Biochemist: Which surface of the target does this binder cover?

Structural biologist: The target is an LHH domain-containing protein from Bacillales, possibly just one domain of it. The binder, a 90-residue helical miniprotein, lies across helices rich in charged side chains and the loops beside them. All structures and binding outcomes here come from computation, not measurement.

Biochemist: The target sequence is: MEATLNLEPVKIEAVTLKSNEVVIDEGVNYKTLEEALTEASPEEIKIYEDAPLKETTVNSREVLTRTDIDYEAKDQFGRTNLERMEEGLAPLVDGEPIELHHIGQEMDSPLAELTRTEHRGEANYSVLHDAAKDSEINRTVFNLEKEAHWRARAEQIKTAGGIG

The starting binder is: NEEKIKEIELRMRVVDMMINEIDSEDEIAHYVRKIIKSSSSEERKEFFKKLYDELNKIPETPDYKEDLKKFKKILKRGYKFLKKELKKLQ

A model of the two together, with the target as the first chain:
């Protein structure tokens, strides 16, 4: 915890995360889950069915979001998963950060929130990834997209939790 | 020279923390990005921008432990660079 917060010259003036919002420059509609999953193999669909996921909309995109996040669980620095998400960081499940996967591997694809094991483990990586399409995801844009995703998820949780 | 030494030592402490205490590629990248945006020092920004550019070159693979090692290798190179710069001032 203190390591990131004890950088006195670096911490001058909190940087607002609003200036880092992902700009979607096409004004394009995202593909729906129905469209993306229609093209998915039975093996890929089974990965999503076996994971604790539900359909949600985040930043105007359909997403398979996790149902097993403990938003109050703390990381090794004492931050809750909710606080991590407010900063644009992925929440931890079983101590590991949740990863975002583009269903169909295009920038306008829906997303799935997967554990490292679900996303990259064993045979799942090759089921979820077509090597010919790896270059279609712009990593710099995706890094900003991830941050915006988790911030939006945090806002959804706070709005729902603040009522309940 | 004393002000420059303190700046280099600060950067070394930050990089050392990322090497030893952060075990997520995304979190390392996120923290570096925040340092770049929040820093008032152009030298600090330039140093961390170079690190960030190198980190972004590392592709995601099924072997995420190895991917993290590659991230930390870049951070260790940055640390060694700072150590050399510190020696020049001492």
């Amino acid at each position: 915890m203190e390591a990131t917060l004890n950088l006195e010259p670096v911490k001058i003036e909190a940087v607002t995360l609003k200036s880092n919002e992902v700009v979607i420059d096409e004004g394009v509609n995202y593909k729906t889950l129905e469209e993306a999953l229609t093209e998915a193999s039975p093996e890929e669909i089974k990965i999503y069915e076996d994971a604790p996921l539900k359909e949600t909309t985040v930043n105007s995109r359909e997403v398979l979001t996790r149902t097993d996040i403990d938003y109050e669980a703390k990381d090794q620095f004492g931050r809750t998963n909710l606080e991590r998400m407010e900063e644009g960081l992925a929440p931890l499940v079983d101590g590991e950060p949740i990863e975002l996967h583009h269903i169909g591997q295009e920038m306008d694809s829906p997303l799935a929130e997967l554990t490292r094991t679900e996303h990259r483990g064993e045979a799942n990586y090759s089921v979820l990834h077509d090597a010919a399409k790896d270059s279609e995801i712009n990593r710099t844009v995706f890094n900003l997209e991830k941050e915006a995703h988790w911030r939006a998820r945090a806002e959804q949780i706070k709005t729902a939790g603040g009522i309940g | 020279n004393e002000e420059k030494i303190k700046e280099i030592e600060l950067r070394m402490r930050v990089v050392d923390m990322m090497i030893n205490e952060i075990d997520s590629e995304d979190e390392i990248a996120h923290y570096v990005r925040k340092i770049i945006k929040s820093s008032s020092s152009e030298e600090r920004k330039e140093f961390f921008k170079k690190l960030y550019d190198e980190l972004n070159k590392i592709p995601e693979t099924p072997d995420y432990k190895e991917d993290l090692k590659k991230f930390k290798k870049i951070l260790k190179r940055g640390y060694k660079f700072l150590k050399k710069e510190l020696k020049k001032l001492q």

What happens when the binder takes Y31G+E60D?

Structural biologist: Y31, in helix 2, packs on target L7. Loop residue E60 salt-bridges to target R120 and hydrogen-bonds through the backbone to Y125, but sits near the like-charged E99. Predicted affinity is lower. The binder shifts, G31 has no steady contact, and D60 keeps only the salt bridge. Lost packing or glycine's weak helix propensity could be responsible.

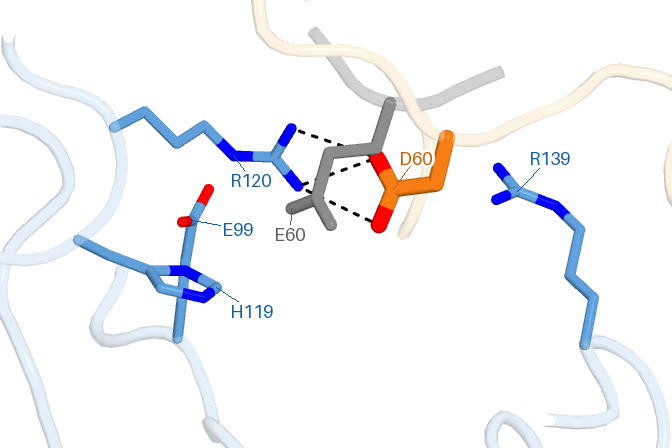
E60D near target E99, H119, R120 and R139, with the old side chain gray, the new one orange and target residues blue. Only one of the repeated predictions is pictured each time, with dashes for its possible hydrogen bonds; the text counts only contacts that most of the models share.

Biochemist: And K34E+T61S?

Structural biologist: K34 pairs with target E87, and T61 makes a backbone hydrogen bond to R120. The mutant is predicted to be neutral. Serine keeps that bond, while E34 lands near the acidic target E147. The pose moves and binder E60 gains packing on Y125, perhaps compensating.

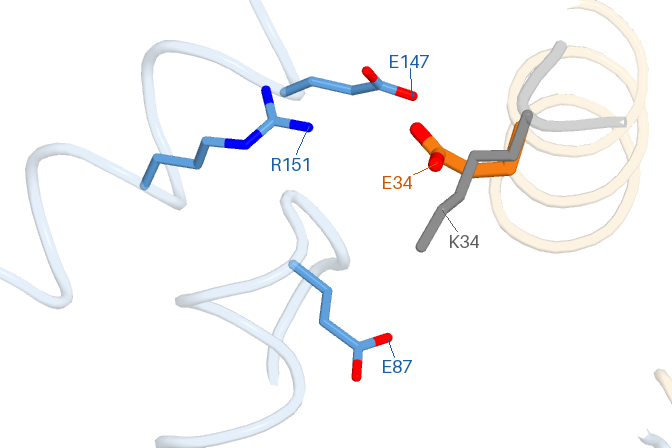
K34E with target E87, E147 and R151.

Biochemist: What about M17L+K37R?

Structural biologist: M17, in helix 1, has no steady partner, while K37 rests on target V15 and N20. It ranks about the same. The leucine reaches target A3. R37 packs on V15 and T16 and pairs with E147, but nearby R151 may cancel that attraction.

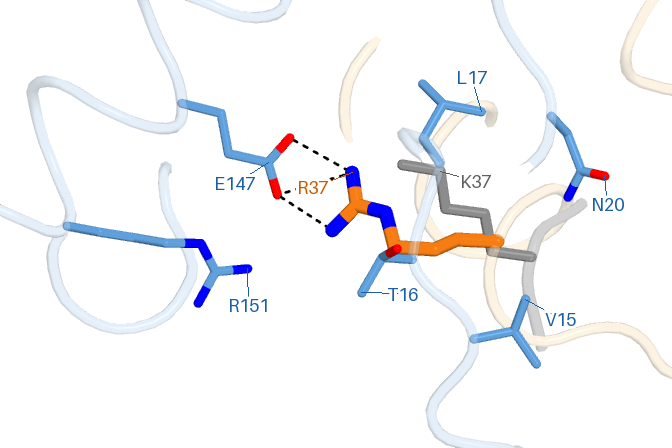
K37R among target V15, T16, L17, N20, E147 and R151.

Biochemist: How does R33Y+Y64R fare?

Structural biologist: R33 forms a salt bridge with target E147, and Y64, in helix 4, lies against R116 and R120. Predicted affinity is far lower. No reliable pose emerges, so contacts cannot explain it, though tyrosine cannot replace that charge pair.

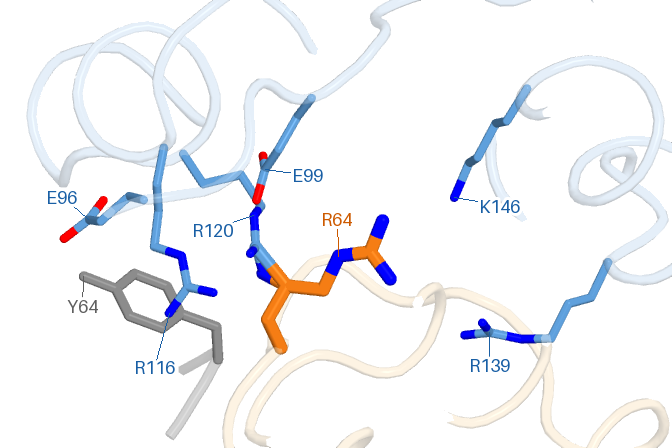
Y64R with target E96, E99, R116, R120, R139 and K146.

Biochemist: And R33K+I58T?

Structural biologist: R33 is again E147's partner, and loop residue I58 only grazes target R139. This ranks lower. The binder's placement is uncertain, and I cannot separate the two changes.

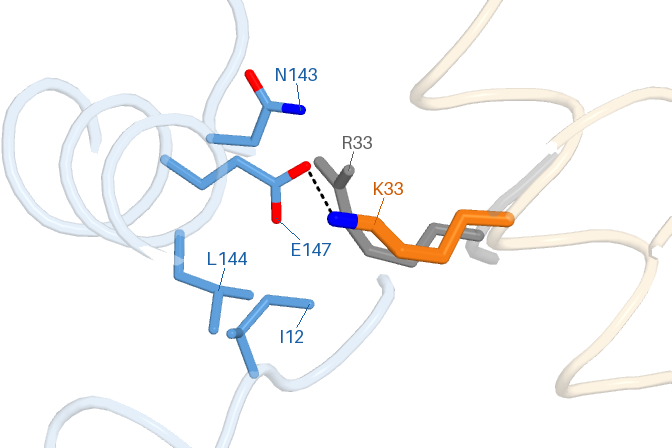
R33K beside target I12, N143, L144 and E147.

Biochemist: What does K37R+T61D do?

Structural biologist: K37 lies on target V15 and N20, and T61 has its backbone bond to R120. Predicted affinity is essentially unchanged. In a shifted pose, R37 packs on target L17 and again sits between attraction to E147 and repulsion from R151. D61 keeps the bond, as serine did, which fits a contact needing no particular side chain.

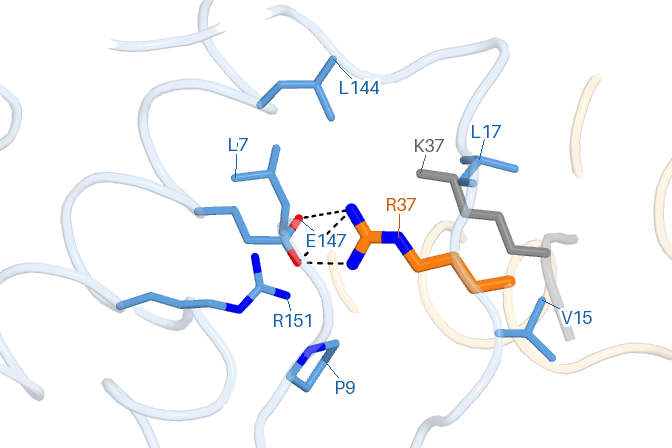
K37R with target L7, P9, V15, L17, L144, E147 and R151.

Biochemist: What about K37L+K72R?

Structural biologist: The same K37 contacts are at stake, while K72, in helix 4, has no steady partner. The pair is predicted to be beneficial and is carried forward as the best design so far. L37 packs against the target's E21, and R72 stays out of contact. Leucine may suit this partly nonpolar patch better than a charge does, though it is not tested alone.

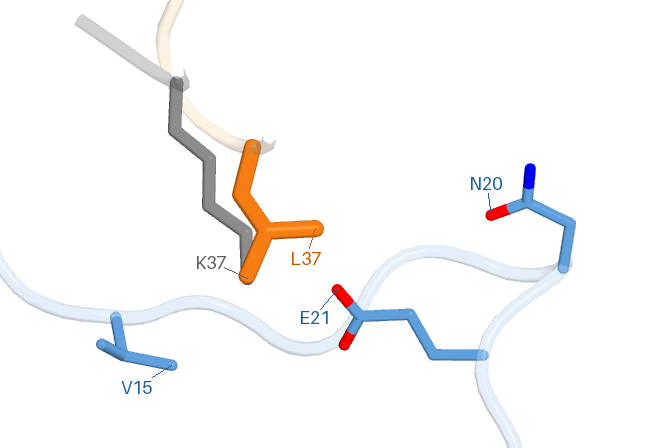
K37L near target V15, N20 and E21.

Biochemist: On that background, E27S+K34V?

Structural biologist: E27, though near target D75, bridges to R79 and R84 and packs on L89. K34 here touches V15. The mutant ranks lower. The binder repositions, with V34 on target F77 and L89 and S27 just brushing P97 and E99. Losing the arginine pairings is the likely cost.

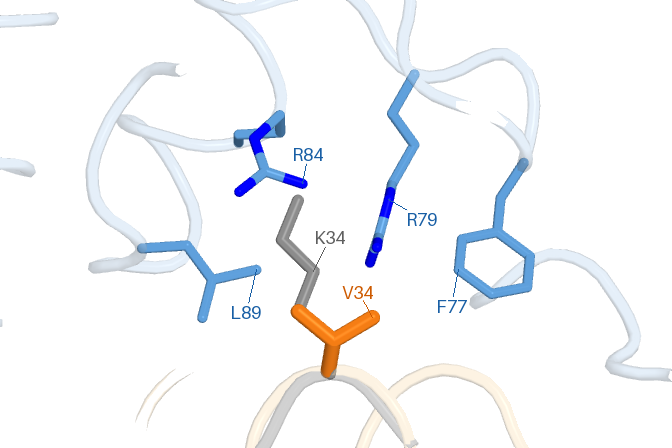
K34V with target F77, R79, R84 and L89, the old binder laid onto the new pose.

Biochemist: And Y64K+E66K?

Structural biologist: Y64 packs on target R116 and R120, while E66 makes no lasting contact. Predicted affinity is far higher, and this becomes the best design so far. K64 touches only R116, and K66 has no steady partner. As the pose shifts, binder I22 gains packing on F77 and N56 a backbone bond to R139. Binder E60 escapes E99 but gives up its R120 salt bridge. The reseating may explain the gain, but neither lysine can take sole credit.

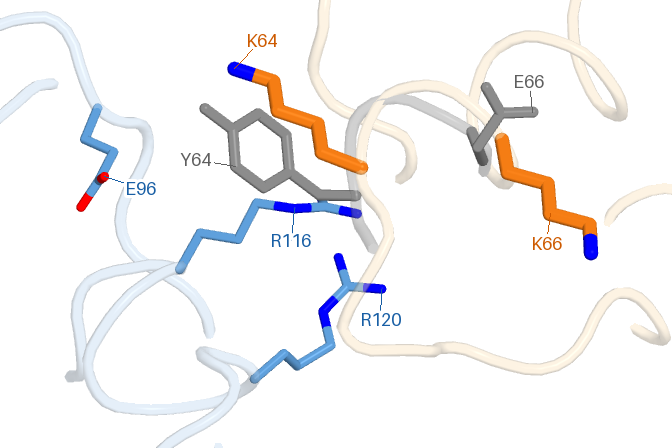
Y64K+E66K with target E96, R116 and R120.

Biochemist: What happens with E21L+A29R?

Structural biologist: Binder E21 packs on target F77 and makes a backbone bond to Q76, and A29 lightly touches N143. The changes are predicted to be strongly deleterious. R29 hydrogen-bonds to N143 but approaches the positive K146. L21 hardly reaches its old partners, and binder M17 and I22 leave F77, suggesting that the shifted pose sacrifices useful packing.

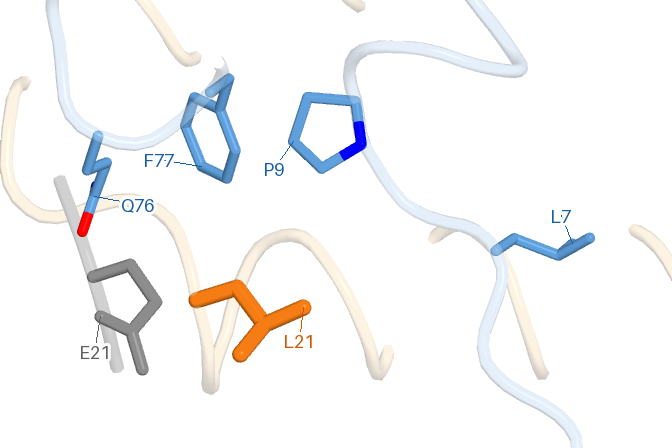
E21L near target L7, P9, Q76 and F77.

Biochemist: And Y52H+K57W?

Structural biologist: In helix 3, Y52 hydrogen-bonds to target N143, and K57 skims R139. Predicted affinity is lower. The pose moves, H52 only brushes T140 and N143, and W57 finds no partner. Histidine may be too short to replace the tyrosine's bond.

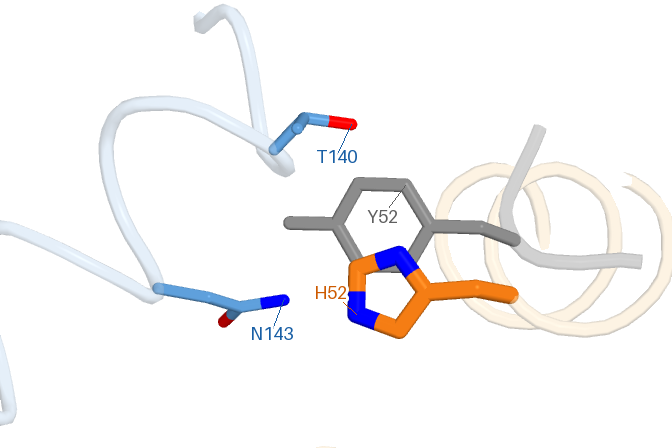
Y52H with target T140 and N143.

Biochemist: How about S24F+E27D?

Structural biologist: Loop residue S24 sits on target P97, and E27 engages R79, R84 and L89. This one ranks far lower. F24 adds packing on L92, but D27 loses R79, and binder M17, E21 and I22 all come off F77. Either the bulky ring or the shorter acid could drive that displacement.

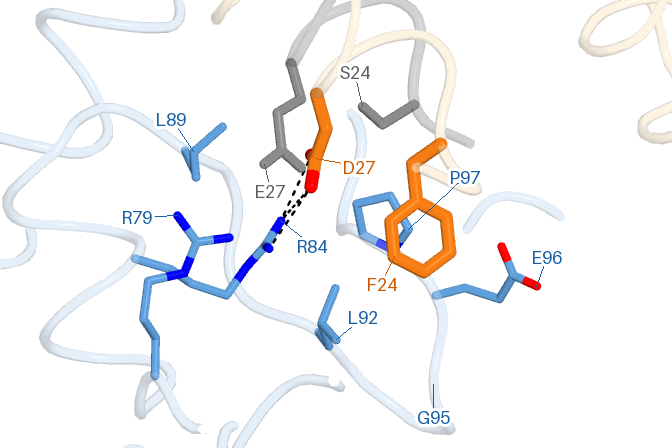
S24F+E27D among target R79, R84, L89, L92, G95, E96 and P97.

Biochemist: And E27I+R33K?

Structural biologist: E27 has those same partners, while R33 packs on target L144 and pairs with E147. Predicted affinity is much lower. I27 keeps only L89, and K33 holds E147 but nears R151. Binder E21 and D23 take over the bridges to R79 and R84, while M17 and I22 leave F77. Satisfying those arginines apparently pulls the binder out of register.

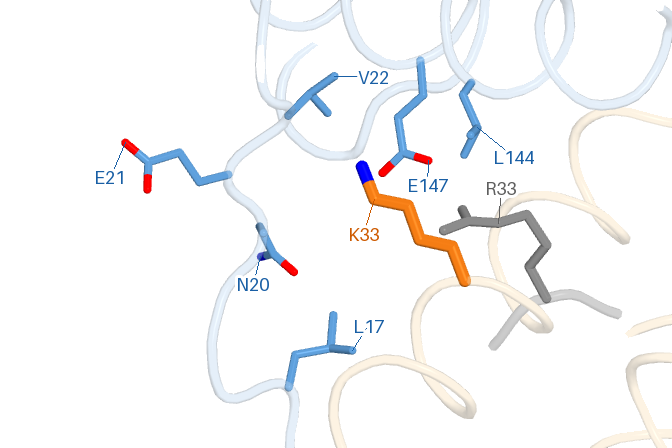
R33K with target L17, N20, E21, V22, L144 and E147.

Biochemist: What of E25V+K64Y?

Structural biologist: E25 bridges to target R116 and R120, despite lying near E99, and K64 packs on R116. The mutant is predicted to be highly deleterious. V25 has no steady contact. Y64 returns to both arginines, binder E60 is back beside E99, and M17 and I22 lose F77. That resembles an undoing of the earlier reseating, but the lost salt bridges could matter as much.

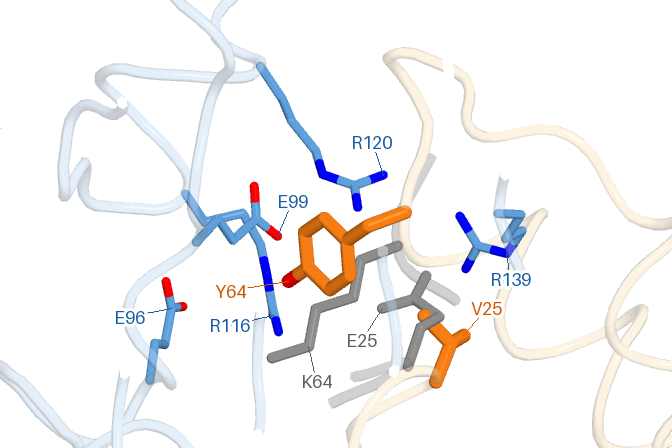
E25V+K64Y with target E96, E99, R116, R120 and R139.

Biochemist: And D16L+Y52H?

Structural biologist: D16, in helix 1, makes glancing contact with target L5, and Y52 bonds to N143. It ranks far lower. There is no trustworthy pose to interpret, although both mutants carrying Y52H lose ground.

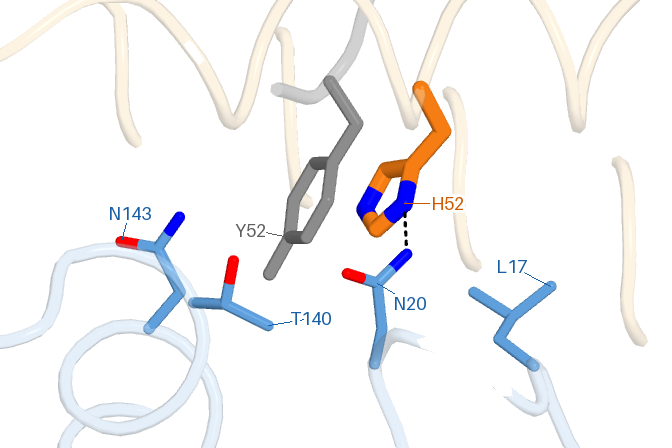
Y52H with target L17, N20, T140 and N143.

Biochemist: Which design is best overall?

Structural biologist: The one carrying K37L+Y64K+E66K+K72R. Its predicted affinity is far higher than the start's, and its interface is confidently modelled.

Its sequence is: NEEKIKEIELRMRVVDMMINEIDSEDEIAHYVRKIILSSSSEERKEFFKKLYDELNKIPETPDKKKDLKKFRKILKRGYKFLKKELKKLQ

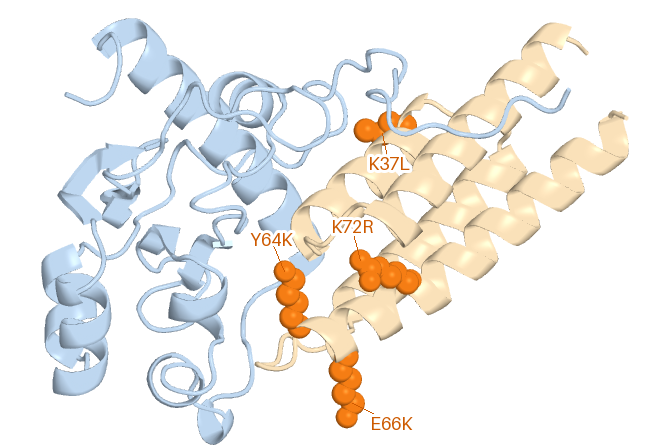
The whole final complex, with the target pale blue, the binder pale orange and side chains that differ from the start as orange spheres.

Biochemist: So what does this target want from a binder?

Structural biologist: The predictions favor acids facing its basic residues: binder E27 at target R79 and R84, E25 and D67 at R116 and R120, and D26 at K146. They also favor arginine at binder position 33 for E147, and tyrosine at 52, alongside N56, for N143. Packing comes from binder M17, E21 and I22 on target F77, and L37 on target V15 and L17. Lysines at binder 64 and 66 are favored as a pair, while 61 tolerates serine or aspartate.

Since the changes come in pairs, the cautions are inferences. Avoid shortening or neutralizing binder E27, replacing R33 or Y52, or stripping the charge from E25. Be wary of any new contact that costs the packing on target F77.